# Side-chain edits in a nanobody designed against subtilisin inhibitor 1

The target was subtilisin inhibitor 1, a protease inhibitor from flowering plants. Its site consisted mostly of loops, with a few helix and strand residues, and mixed charged, polar and nonpolar side chains.

Target sequence: MAENQQTQSSENQHDELTNSVPVLPRAYGVLLGSTKTEWPECVGLTPDEAEKKIKEDMPRVQIQVVQPNSFVTMDFNKGRVRLYLDASGKVERPPRIG

Starting nanobody: QVQLQESGGGLVQPGGSLRLSCAASGFTFSDYALRWYRQAPGEEREFVAFIYYDGDTKNYADSVKGRFTISRDNGKNTLYLQMNSLKPEDTAVYFCVALGPGRPDSWGQGTQVTVSS

The two are predicted to dock like this:
Amino acid sequence: MAENQQTQSSENQHDELTNSVPVLPRAYGVLLGSTKTEWPECVGLTPDEAEKKIKEDMPRVQIQVVQPNSFVTMDFNKGRVRLYLDASGKVERPPRIG
Amino acid sequence: QVQLQESGGGLVQPGGSLRLSCAASGFTFSDYALRWYRQAPGEEREFVAFIYYDGDTKNYADSVKGRFTISRDNGKNTLYLQMNSLKPEDTAVYFCVALGPGRPDSWGQGTQVTVSS
């Protein structure tokens, strides 16, 4: 079951609208052709494995590991990638910059 | 509204095969990444497999690699899980999940797979 955190702030859905606009991270990275913004290959990996893969592309990245049901700030940070974990400790959705 | 309905579960002997389907409606299927999860009685839900929008980027839990294959048919709005060489440890309710970055994840109701002699 997807975890619902309390209000606000970033309940696994940083609310980039998929109903009104194209999925921004995927479309943005593809259209620019030069900068990766999403790591779908990390889904199902441990946080350590995911961090290693992301750092191959962004060596100075700040990794924030987010446990199930934890709150995160609603800011955008170009130097950060959050790893949302499922209950078994594996990355549950494609990591992305923000 | 996003709707997901799993099917294809059942009782099978160890070493057997099943193919699960997840029929989707109420959204543009090709814009969504998709997952299979499973949950055995008394346990936490466990990641099984992931497939990205492109149909080519896939990943699997270690416990199922080499035995399970995830695929999608965007023309039929259907996600599949081919499960081969089934083991008693694969007994669980299997859920499909649609992942959208701007929306809450959507879950199906699940289909039971039982592997027993």
């Amino acid at each position: 079951m997807a975890e619902n955190q309390q209000t606000q702030s970033s309940e696994n859905q940083h609310d980039e609208l998929t109903n009104s606009v194209p999925v921004l991270p995927r479309a943005y990275g593809v259209l620019l052709g030069s900068t990766k913004t999403e790591w779908p290959e990390c889904v199902g990996l441990t946080p350590d494995e995911a961090e290693k893969k992301i750092k191959e592309d962004m060596p100075r990245v700040q990794i924030q590991v987010v446990q199930p049901n934890s709150f995160v700030t609603m800011d955008f940070n170009k130097g950060r990638v959050r790893l949302y974990l499922d209950a078994s400790g594996k990355v549950e959705r494609p990591p992305r910059i923000g | 509204q996003v709707q997901l309905q799993e099917s294809g579960g059942g009782l099978v002997q160890p070493g057997g095969s099943l193919r699960l389907s997840c029929a989707a409606s109420g959204f543009t299927f090709s814009d969504y990444a998709l997952r299979w999860y499973r949950q055995a009685p008394g346990e936490e839900r466990e990641f099984v497999a992931f497939i990205y929008y492109d149909g080519d980027t896939k990943n699997y839990a270690d416990s199922v690699k080499g035995r399970f294959t995830i695929s999608r048919d965007n023309g039929k709005n259907t996600l599949y899980l081919q499960m081969n060489s089934l083991k008693p440890e694969d007994t669980a309710v299997y859920f499909c999940v649609a992942l959208g970055p701007g929306r809450p994840d959507s879950w199906g109701q699940g289909t039971q797979v039982t592997v027993s002699s």

All structures and outcomes were computed, and none was verified experimentally. Residues were numbered sequentially along each chain, not by an antibody scheme.

Trial 1. The starting binder, which had no reliable pose on the target, received R35Q in CDR1 and R103N in CDR3. The pair helped predicted binding and became the running best. Q35 hydrogen-bonded to the backbone of target E92, while N103 made no lasting contact. This trial alone could not assign credit to either edit.

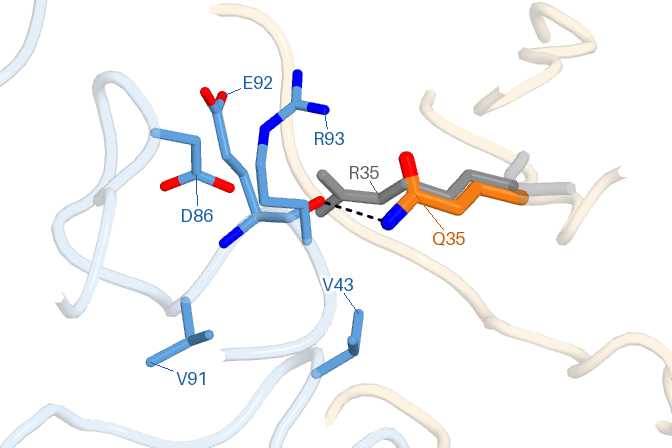
R35Q near target V43, D86, E92 and R93, with the old side chain gray, the new one orange and target residues blue. Each close-up shows one of several predicted models, with close polar atoms joined by dashes; the text goes by what most predictions agree on, which may be fewer bonds.

Trial 2. Y53H in CDR2 was paired with L99W in CDR3. Y53 had grazed target E38, and L99 had rested against target R93. The edits appeared to impair predicted binding severely and were dropped. No reliable pose remained. Tryptophan may have been too bulky beside R93, but the two effects could not be separated.

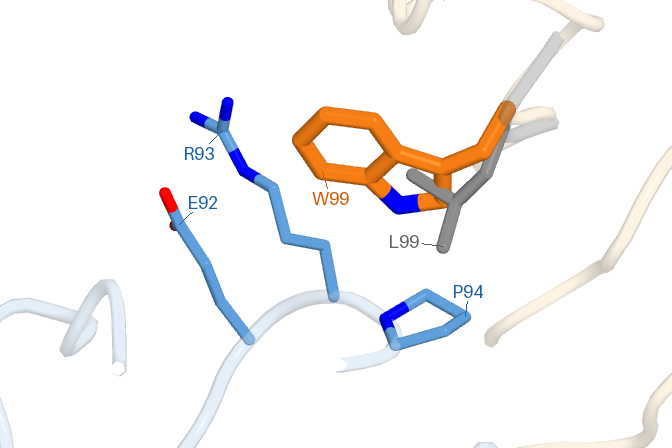
L99W near target E92, R93 and P94.

Trial 3. Y52M replaced a CDR2 tyrosine that hydrogen-bonded to target E38 and lay against E38 and P40. With this edit came much looser predicted binding. The binder could not be placed with confidence, probably because methionine lacked both the ring and the hydroxyl.

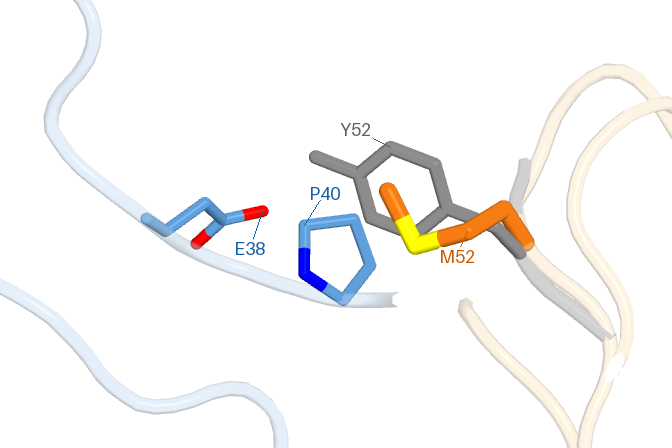
Y52M laid onto the earlier pose, near target E38 and P40.

Trial 4. N103R restored the original arginine where asparagine had made no lasting contact. The edit helped predicted binding and was carried forward. R103 formed a salt bridge with target E92, a likely source of the gain. The running best now differed from the start only by R35Q, which isolated that edit as favorable. Neutral glutamine perhaps fitted near target R93 better than a longer, positive arginine.

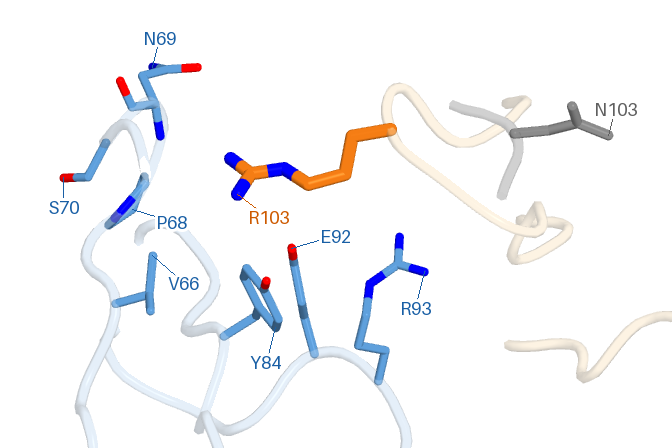
N103R near target Y84, E92 and R93, with the old binder laid onto the new pose.

Trial 5. F50S replaced a CDR2 phenylalanine nestled against target P40, V43 and P94. It appeared to impair modelled binding greatly, leaving no dependable pose. Serine was probably too small and polar to cover this nonpolar patch.

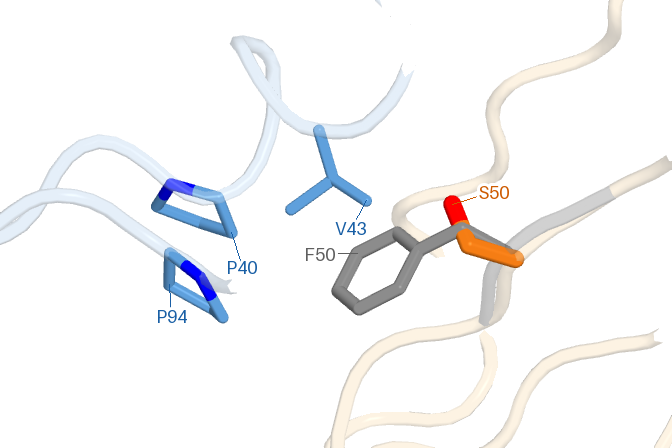
F50S laid onto the earlier pose, near target P40, V43 and P94.

Trial 6. F50M exchanged the same ring, on the same target patch, for a flexible nonpolar chain. Much looser binding was predicted, again without a settled pose. Hydrophobicity alone seemed insufficient, suggesting that the shape of phenylalanine mattered.

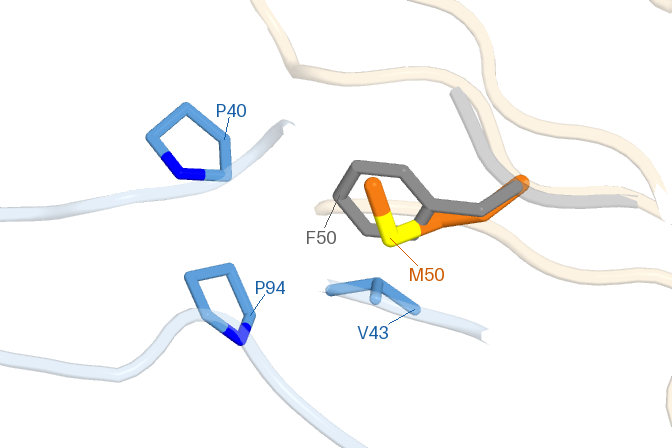
F50M laid onto the earlier pose, near target P40, V43 and P94.

Trial 7. D105E lengthened a CDR3 aspartate that formed a salt bridge with target R93 but sat near the like charge of target E92. The edit hurt predicted binding. E105 kept the bridge without the close approach to E92, and binder T57 gained contact with target E41. However, the backbone of binder R45 lost its hydrogen bond to target S88. The extra length may have shifted the binder unfavorably.

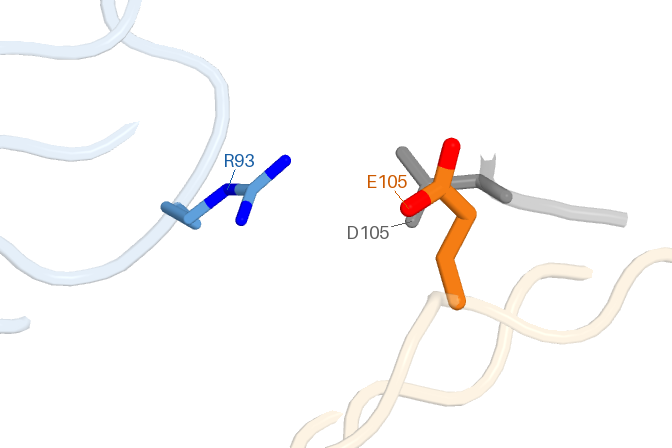
D105E near target R93.

Trial 8. G102S added a small polar side chain at a CDR3 glycine that only brushed target R93. It appeared to improve predicted binding and joined the running best. S102 touched R93 just as lightly, so the contacts did not explain the gain. Serine may have made the loop less flexible.

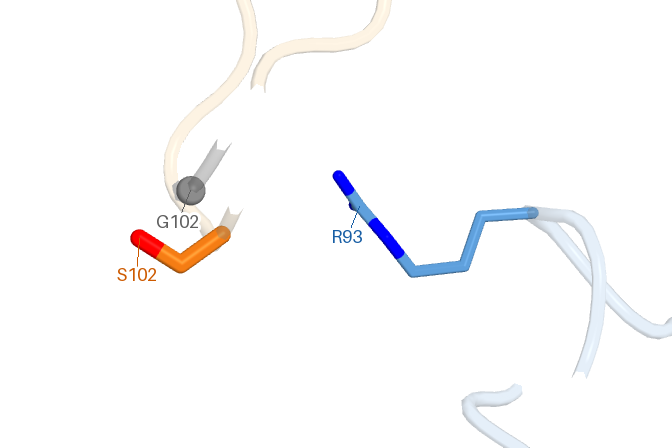
G102S near target R93.

Trial 9. Q35A removed the CDR1 amide that hydrogen-bonded to the backbone of target E92. Predicted binding held roughly steady, and the running best kept Q35. A35 made no persistent contact, and binder L99 no longer lay against target R93. The benefit of R35Q therefore probably came more from removing arginine than from adding a hydrogen bond.

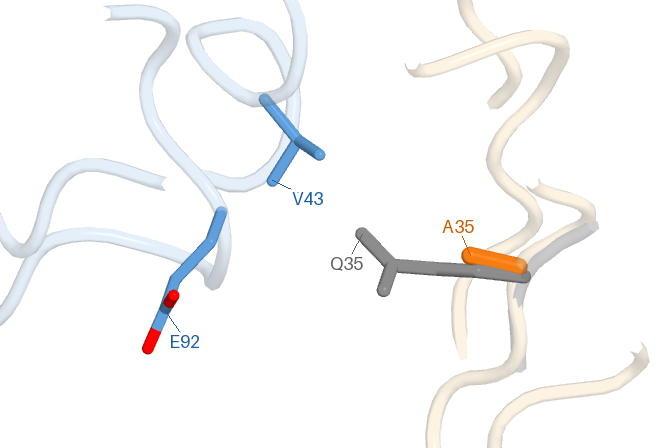
Q35A near target V43 and E92.

Trial 10. Y52W enlarged the CDR2 ring, which in the running best hydrogen-bonded to target E38 and contacted E38, P40 and P94. The edit hurt predicted binding. W52 kept the packing but not the hydrogen bond, and binder R103 lost its hydrogen bonds to the backbones of target Q67 and L85. An aromatic face apparently preserved the pose, while tyrosine's hydroxyl and size suited it better.

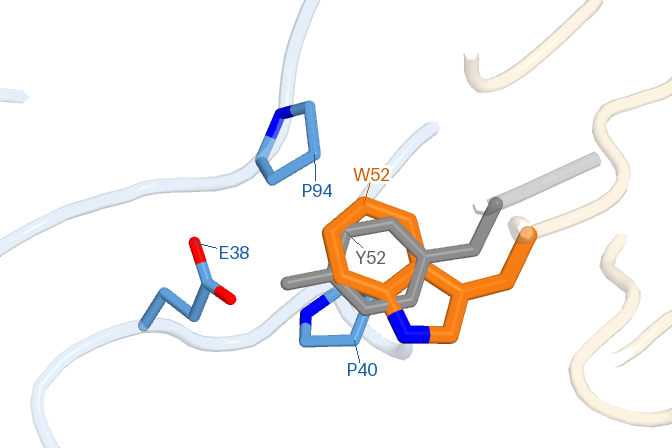
Y52W near target E38, P40 and P94.

Trial 11. Y52D put a short acid in place of the tyrosine contacting target E38, P40 and P94. It appeared to impair computed binding severely, and no trustworthy pose emerged. Losing the ring was a likely cause, perhaps compounded by repulsion from E38.

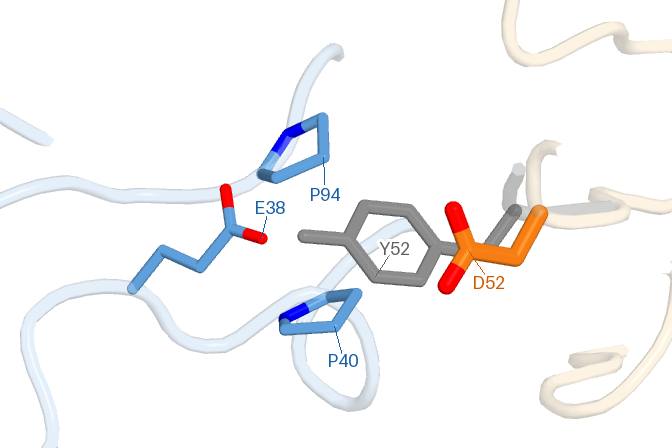
Y52D near target E38, P40 and P94.

Trial 12. P101Q replaced a CDR3 proline in light contact with target R93. With glutamine, predicted binding was looser. Q101 grazed target R96 instead, a difference too small to explain the result. Proline's rigid backbone may have supported the loop's shape.

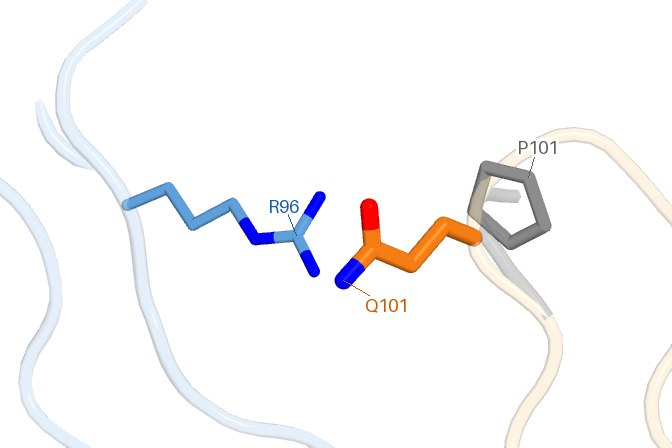
P101Q near target R96.

Trial 13. G100T added a branched side chain at a CDR3 glycine whose backbone hydrogen-bonded to target R93. The edit greatly hurt predicted binding. T100 retained that bond, but binder R103 lost its hydrogen bond to the backbone of target Q67. The loop may have needed glycine's small size or backbone freedom.

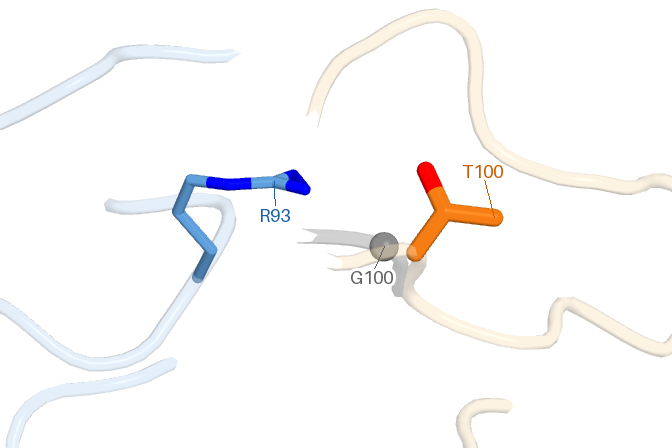
G100T near target R93.

Trial 14. F50W enlarged the CDR2 ring that covered target P40, V43 and P94. It appeared to impair modelled binding sharply, and the binder's placement became uncertain. Together with serine and methionine, this suggested that the patch favored an aromatic ring of limited size.

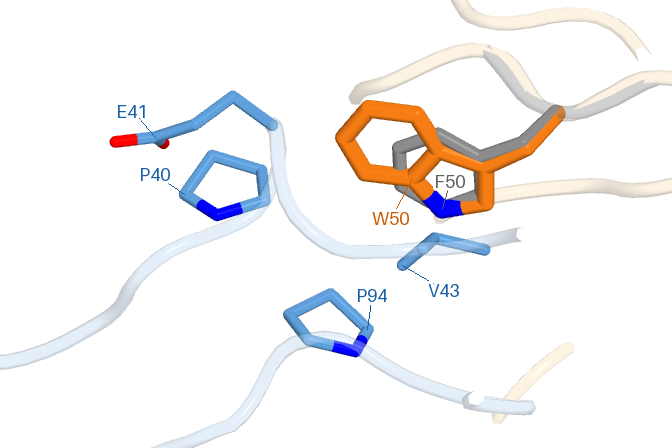
F50W laid onto the earlier pose, near target P40, E41, V43 and P94.

Trial 15. G100I placed a nonpolar side chain at the CDR3 glycine whose backbone bonded to target R93. Predicted binding became much looser, with no reliable pose. Like threonine, isoleucine branched next to the backbone and could have crowded or strained the loop.

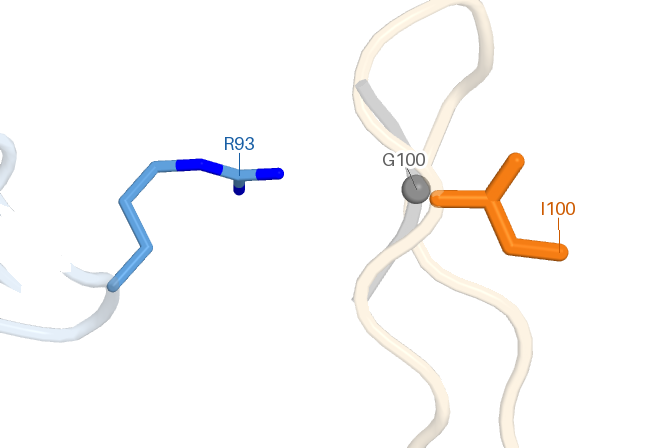
G100I laid onto the earlier pose, near target R93.

Trial 16. Y52I substituted an aliphatic chain for the CDR2 tyrosine lying against target E38, P40 and P94. The edit severely hurt predicted binding and left the pose unresolved. As with methionine, nonpolar bulk seemed unable to replace a flat ring against the prolines or a hydrogen bond to E38.

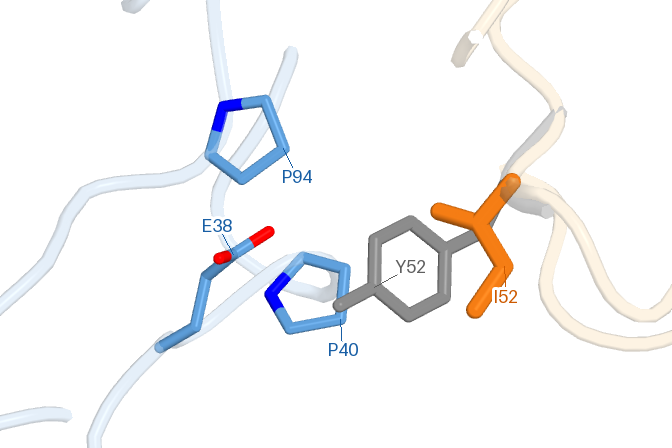
Y52I laid onto the earlier pose, near target E38, P40 and P94.

Trial 17. Y52R introduced a positive charge where the same tyrosine hydrogen-bonded to the acidic target E38. Much looser binding was predicted, and no convincing pose was found. A complementary charge apparently could not compensate for the missing ring.

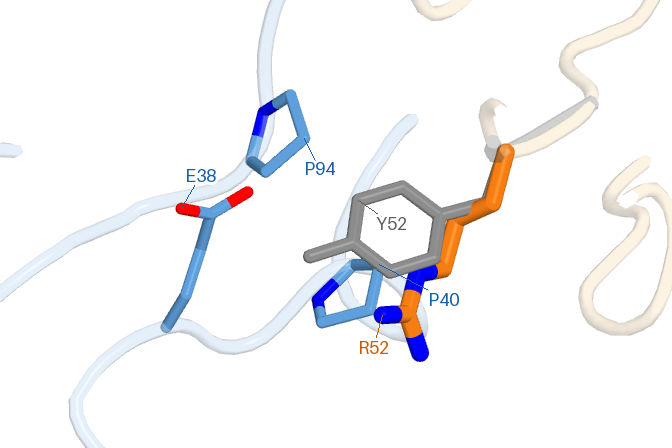
Y52R laid onto the earlier pose, near target E38, P40 and P94.

The best design overall came from trial 8 and carried R35Q and G102S. Its predicted binding was far better than that of the start, although the modelled interface was only moderately confident.

Final nanobody: QVQLQESGGGLVQPGGSLRLSCAASGFTFSDYALQWYRQAPGEEREFVAFIYYDGDTKNYADSVKGRFTISRDNGKNTLYLQMNSLKPEDTAVYFCVALGPSRPDSWGQGTQVTVSS

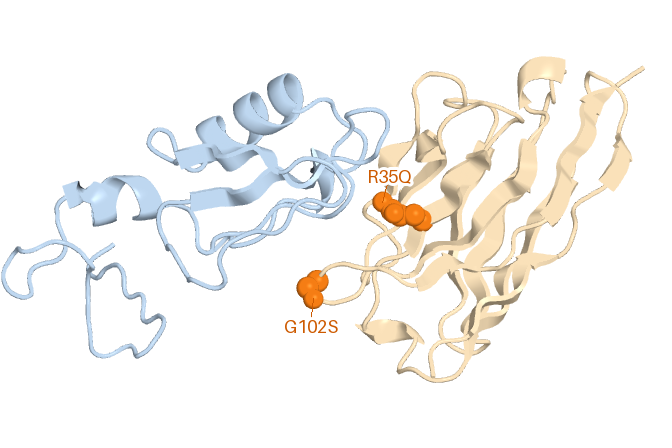
The final complex, with the target pale blue, the binder pale orange and side chains differing from the start as orange spheres.

The predictions favored two specific CDR2 aromatics: F50 over target P40, V43 and P94, and Y52 against the prolines with a hydrogen bond to target E38. In CDR3 they favored R103, which paired with target E92, lay against Y84 and bonded to the Q67 and L85 backbones. They also favored the short acid D105 opposite target R93, with G100, P101 and S102 in the loop. Binder position 35 accepted neutral glutamine or alanine.

Other binder residues made contacts but were not tested individually. These included L99 on target R93, T57 on target P40, and N59 on the target E41 and V43 backbones. In the framework, Y37 met target D86, R45 met target S88, and F47 met target V43 and G44.

The predictions disfavored arginine at binder position 35, removing or enlarging the rings at 50 and 52, branched side chains at 100, glutamine at 101 and a longer acid at 105.